The starting design was an 80-residue helical minibinder that laid two helices against a largely helical patch of an HPt domain-containing protein from Geoalkalibacter.

Target sequence: MSSNTLPPPVDLTDLIEDLGSQKSVISSLIEQFNIDCPRYVRTLNEAICQKDGAKIEKTAHSMKSLLGIFQALQAYALAEEVEQRGRENKFEGIDALAVELNQEVERVQTYLARF

Starting design: SAEERRLRQKVATLTTVLKILKMFREGLKQLIDELRAAGVGEEEIRDTVEHYEQTKRDIPAVAQLIAEAKAELARVIAAQ

This is the structural model for those sequences.
Amino acid sequence: MSSNTLPPPVDLTDLIEDLGSQKSVISSLIEQFNIDCPRYVRTLNEAICQKDGAKIEKTAHSMKSLLGIFQALQAYALAEEVEQRGRENKFEGIDALAVELNQEVERVQTYLARF
Amino acid sequence: SAEERRLRQKVATLTTVLKILKMFREGLKQLIDELRAAGVGEEEIRDTVEHYEQTKRDIPAVAQLIAEAKAELARVIAAQ
Repeated sequence: MSSNTLPPPVDLTDLIEDLGSQKSVISSLIEQFNIDCPRYVRTLNEAICQKDGAKIEKTAHSMKSLLGIFQALQAYALAEEVEQRGRENKFEGIDALAVELNQEVERVQTYLARF
Repeated sequence: SAEERRLRQKVATLTTVLKILKMFREGLKQLIDELRAAGVGEEEIRDTVEHYEQTKRDIPAVAQLIAEAKAELARVIAAQ
């Protein structure tokens, strides 16, 4: 059950300001996000099944780079936790964490589709 | 200072943007090459080619924004 108090999944304010008149860049970044994030989610799920901590860490790190551009703070925090668990080879409960991350990434994608 | 911190973050963000744009450029080039090799006509890939060309223009534009942000950061540091 979604709460009316959930913060927005992204904040584009700083990105828009930093890019100035280069508005086409935002469209390119969104298009790249839509290509890359489903692939990262699949790679992450495979790495979790294999208990490959290094691959979990690397994949989550790549997701953080994209999420950070959009200031997708909730998804970013989840990816950061997944990254740390991969770095430490701590796999207990990581499946549930990955589900939460995937759900938040879907929220980001839905929001960005309005642009 | 808060101004220094803001400018350092802007440089970091734009640097990541530049890296992503270069990845996007390479992906679009590969897609265009594959479609042409498959015999797809130029009219059918026109939008993809346009996106590729815009991405190529965006890269030096973002690189210039990075250089400008670094110059501004240097001026802020020097003014302390």

On the binder's first helix, K10 and L14 lay against target D18; T16, V17 and I20 covered a hydrophobic patch formed by target L29, L66 and I69; and F24 rested on target S28, E31 and Q32. The second helix met target L19, Q22, S24 and V25. All structures here were modelled, and every statement about binding is a computed prediction, not a measurement. Each design was built on and compared with the reference, the best design up to that point.

The first design combined K10R, at the binder lysine beside target D18, with L21Y, at a leucine that only grazed target V25 and S28. It was predicted to bind worse. Y21 hydrogen-bonded to target S28 and reached L29, but the binder shifted: R10 scarcely met target D18, and binder D58 and L65 lost contacts. The bulky tyrosine may have displaced the second helix, although the two swaps were not separated.

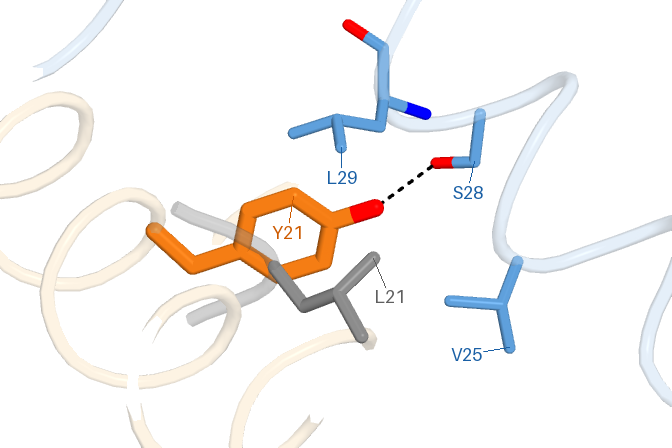
L21Y with target V25, S28 and L29; in the close-ups the old side chain is gray, the new one orange and target residues blue. The close-ups each come from a single predicted structure, whose polar contacts are dashed; the text goes by what most predictions agree on, which may be fewer bonds.

D58Q replaced a binder aspartate that hydrogen-bonded to target S24 and lay against V25. The swap was expected to enhance affinity, and this design became the reference. Q58 kept those contacts and added hydrogen bonds to target S28 and the backbone of S24. Glutamine is longer and can donate as well as accept hydrogen bonds, which probably suited these serines.

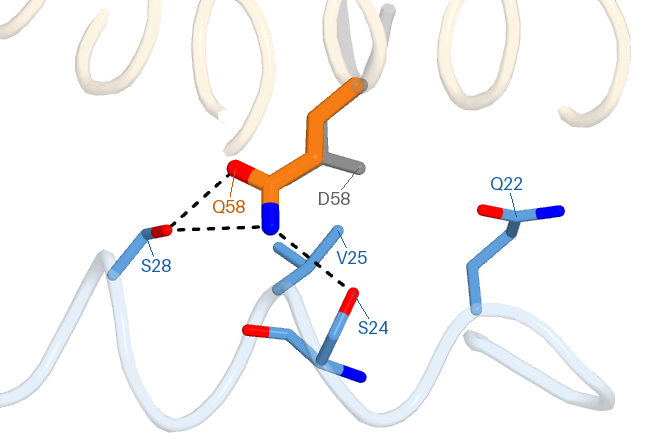
D58Q with target Q22, S24, V25 and S28.

T13R and H51Y came together. Binder T13 had only brushed target L15, D18 and I69, while H51 hydrogen-bonded to target E31. Binding was predicted to be better, and both swaps were carried forward. R13 formed salt bridges with target D14 and D18 and leaned on L15; Y51 stayed against target E31 without the hydrogen bond. Charge pairing was a plausible contributor, but the gain could not be assigned to either swap alone.

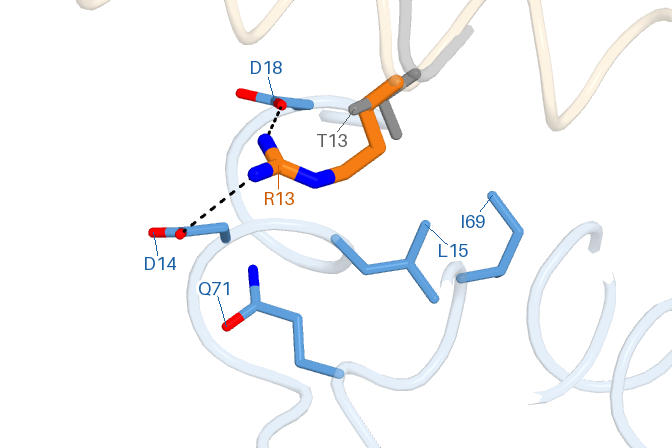
T13R with target D14, L15, D18, I69 and Q71.

A61G removed the binder methyl group that rested on Q22, in a target loop. Predicted affinity was about the same, so the reference stood. Glycine hardly reached the target, suggesting that this small contact contributed little.

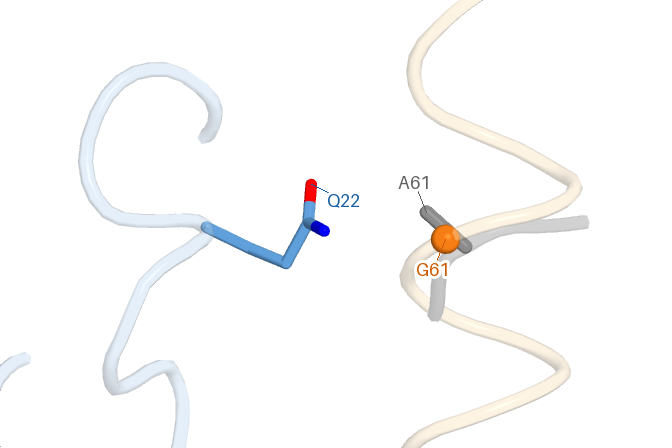
A61G with target Q22.

The next design paired K10T, at the binder's contact with target D18, with V62P, at a valine now only skimming target V25. It was predicted to bind far worse. T10 hydrogen-bonded to target D18 and P62 remained marginal, while binder Q54 lost a hydrogen bond to target S28. These changes hardly explained so large a drop. Proline lacks the backbone NH that a helix uses and may have strained the second helix, though its effect was not isolated.

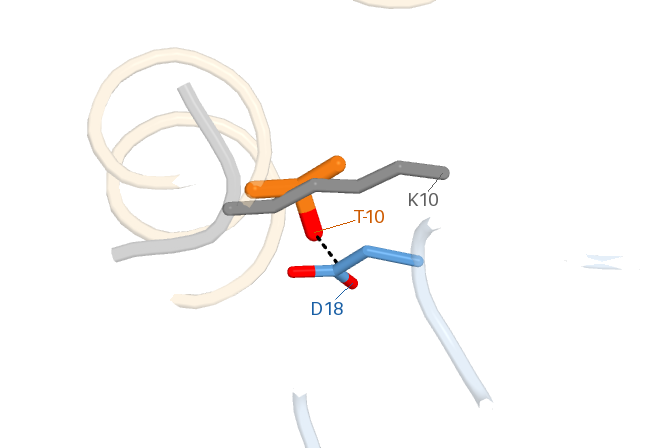
K10T with target D18.

R13I and L21F changed the binder arginine paired with target D14 and D18 and the leucine lying on target V25. Together they were expected to reduce affinity sharply. No reliable binding arrangement emerged, so new contacts could not be read. Isoleucine cannot form salt bridges and phenylalanine may have crowded the interface; either or both could have been responsible.

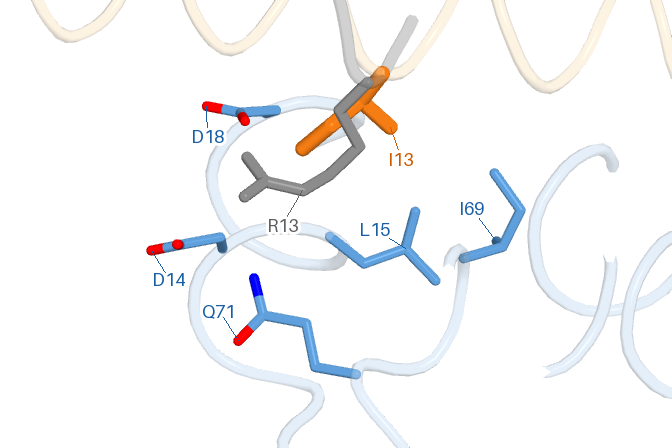
R13I with target D14, L15, D18, I69 and Q71.

V62Y put an aromatic ring in place of the binder valine at the edge of target V25. Predicted binding was far worse, and the complex could not be modelled with confidence. Despite its slight contact, the valine may have occupied a space too tight for a ring.

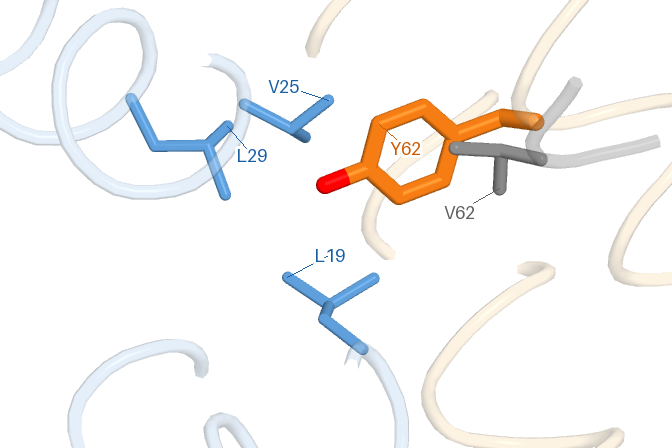
V62Y with target L19, V25 and L29.

T16Q lengthened a binder side chain that sat against target I69. Affinity was expected to be essentially unchanged, and the swap was not kept. Q16 still met target I69, although binder V17 lost touch with that residue and binder L14 with target L19. The position seemed to tolerate a longer polar group without profiting from it.

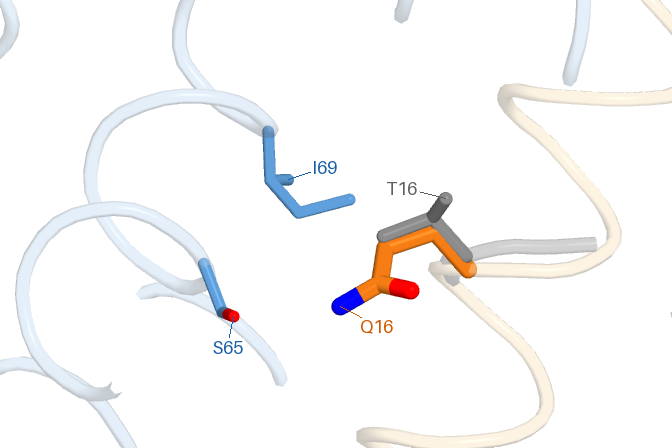
T16Q with target S65 and I69.

Y51F removed the hydroxyl from the binder tyrosine resting on target E31. This design was predicted to bind about as well as the reference, which was retained. F51 made the same contact, so the hydroxyl appeared dispensable.

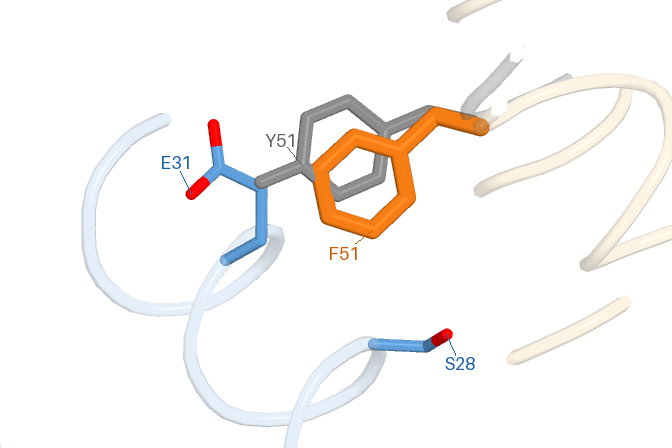
Y51F with target S28 and E31.

K10L exchanged the binder lysine next to target D18 for an uncharged side chain. The swap was expected to reduce affinity. L10 still lay against target D18, but binder R13 and L14 slipped off target L15 and L19, respectively. Lysine's charge and flexibility probably suited this acidic spot better, even without a modelled salt bridge.

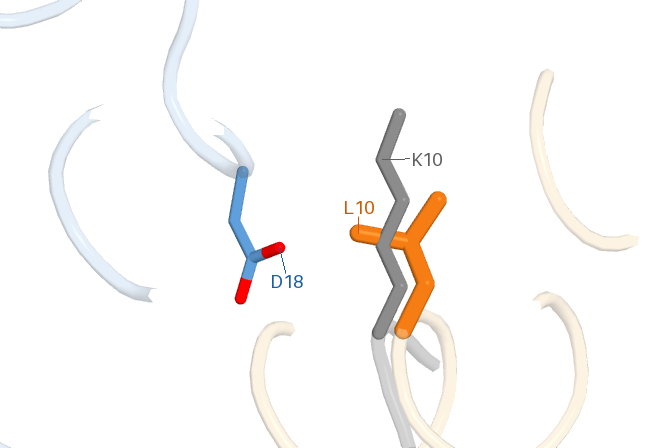
K10L with target D18.

F24R replaced the binder ring that spanned target S28, E31, Q32 and I35. The design was predicted to bind better and became the reference. R24 gave up target I35 but kept the other contacts, adding a salt bridge to E31 and a hydrogen bond to Q32; binder I20 also regained an earlier contact with target Q32. On this mostly polar surface, arginine could apparently cover much the same ground as the ring while also pairing with its polar groups.

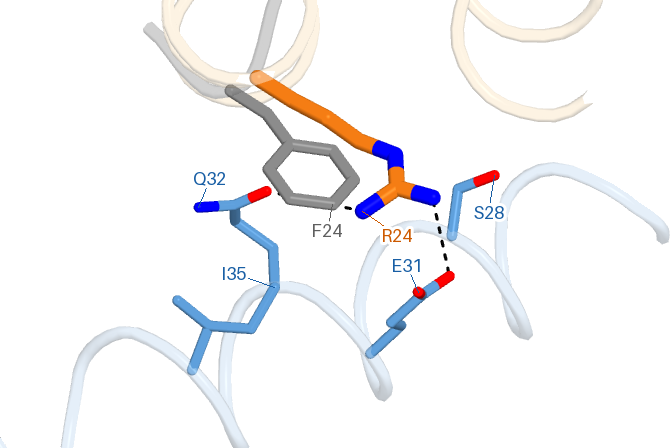
F24R with target S28, E31, Q32 and I35.

V62W enlarged the binder valine that lightly touched target L19 and V25. A large reduction in affinity was expected. As with tyrosine, no dependable placement of the binder was found, supporting the inference that this position had little room for bulk.

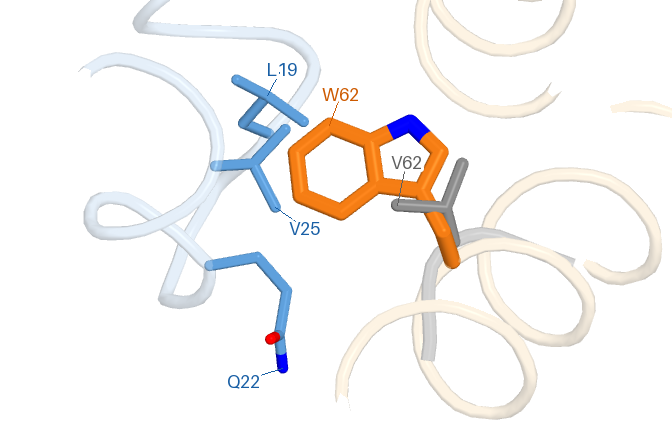
V62W, overlaid on the reference's pose, with target L19, Q22 and V25.

R24S shortened the binder arginine that lay along target S28 and bonded to E31 and Q32. The resulting design was predicted to bind worse. The serine still hydrogen-bonded to target Q32 but no longer reached S28 or E31, so the loss probably reflected both less coverage and the missing salt bridge.

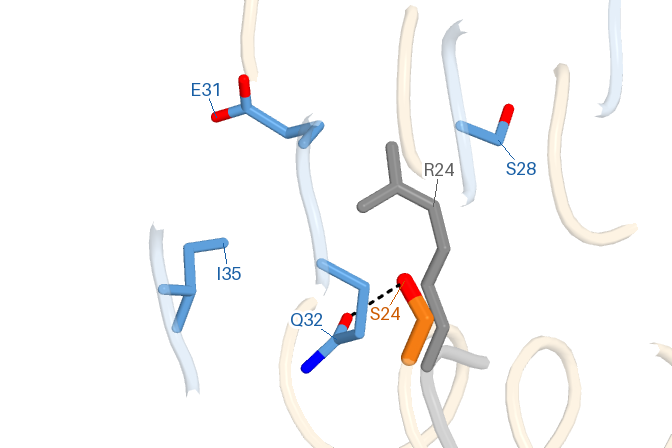
R24S with target S28, E31, Q32 and I35.

R13T restored the original threonine in place of the binder arginine that touched target L15 and paired with D14 and D18. Predicted affinity stayed about level, and the reference kept R13. T13 made only glancing contacts, but binder R6 took over the salt bridges to both target aspartates. This substitution may have masked the loss, suggesting that the acidic pair could be served from more than one binder position.

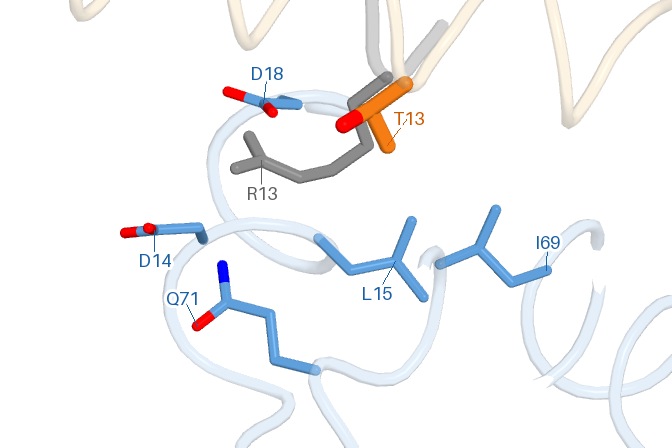
R13T with target D14, L15, D18, I69 and Q71.

A61L and L65F enlarged the binder alanine on target Q22 and the leucine on target L19 and Q22. The pair left expected affinity about where it was and was not carried forward. Both new side chains met the same partners as before. Binder L14 gained target L19, while binder V17 and Y51 lost target I69 and E31, so the added bulk seemed merely to redistribute contact.

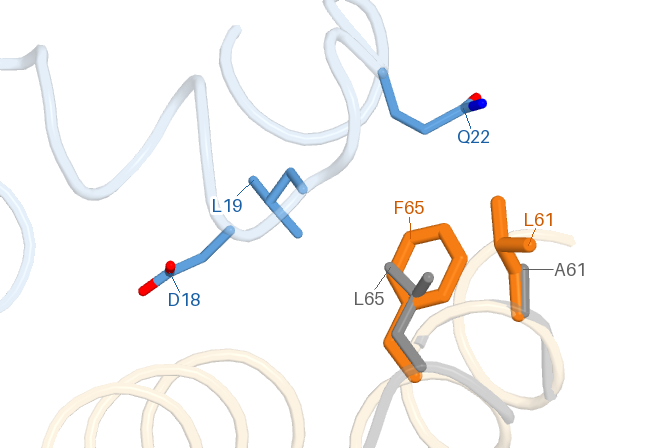
A61L and L65F with target D18, L19 and Q22.

R24Q put a neutral amide in place of the binder arginine engaging target S28, E31 and Q32. It was expected to reduce affinity. Q24 hydrogen-bonded to target Q32 and the backbone of S28 but did not engage E31. Taken with the serine result, this suggested that hydrogen bonds alone could not replace arginine's reach and charge.

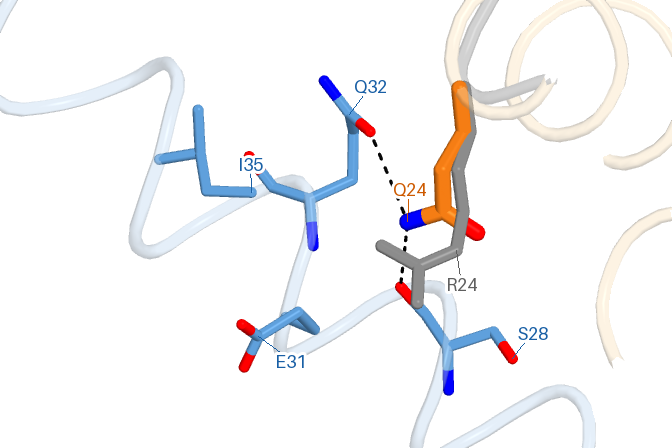
R24Q with target S28, E31, Q32 and I35.

Y51K placed a positive charge where the binder tyrosine lay against target E31. No real change in binding was predicted, and the reference remained. K51 formed a salt bridge with target E31, but binder R24 lost its close packing against that glutamate. The two cations may have competed for the same partner, leaving no net benefit.

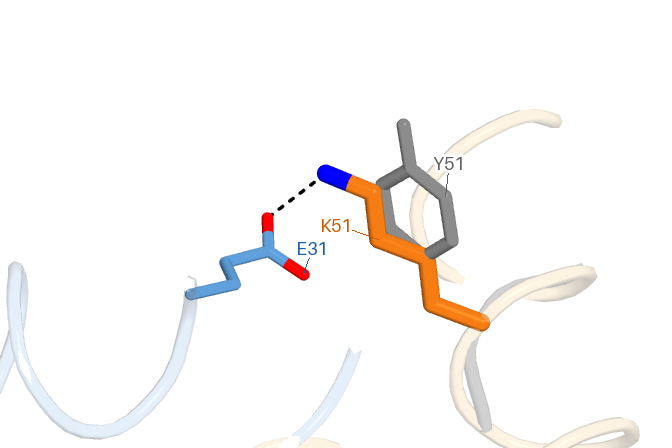
Y51K with target E31.

The best design overall was the one that followed F24R, carrying T13R, F24R, H51Y and D58Q. It was predicted to bind far better than the start, with a confidently modelled interface.

Final design: SAEERRLRQKVARLTTVLKILKMRREGLKQLIDELRAAGVGEEEIRDTVEYYEQTKRQIPAVAQLIAEAKAELARVIAAQ

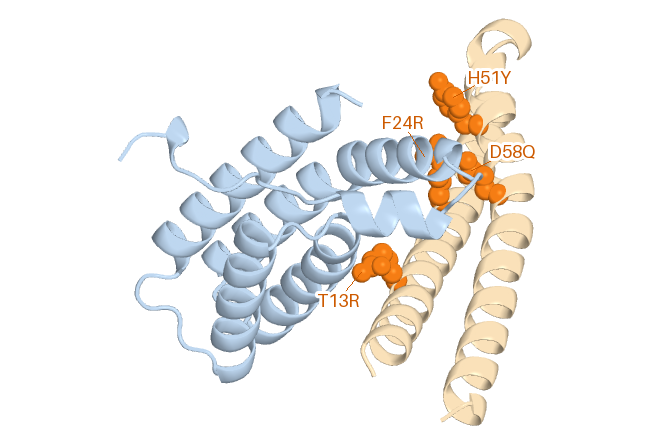
The final complex, with the target pale blue, the binder pale orange and the side chains that differ from the start as orange spheres.

For this target, the predictions favored a hydrophobic center flanked by long polar and positively charged side chains. Binder V17 and I20 covered the target's L29, L66 and I69 patch in the final model, though neither was varied. The clearest gains came from glutamine at binder position 58, hydrogen-bonding to target S24 and S28, and arginine at position 24, engaging target E31 and Q32. Target D14 and D18 appeared best matched by lysine at binder position 10 and a nearby arginine, at either 13 or 6. Binder positions 16, 51, 61 and 65 tolerated the alternatives tried without a predicted gain.

The predictions argued against leucine at binder position 10, shorter neutral residues at 24 and, most strongly, aromatic rings at 62, where valine was preferred. Proline at 62 and aromatics at 21 also warranted caution, although they appeared only alongside other swaps.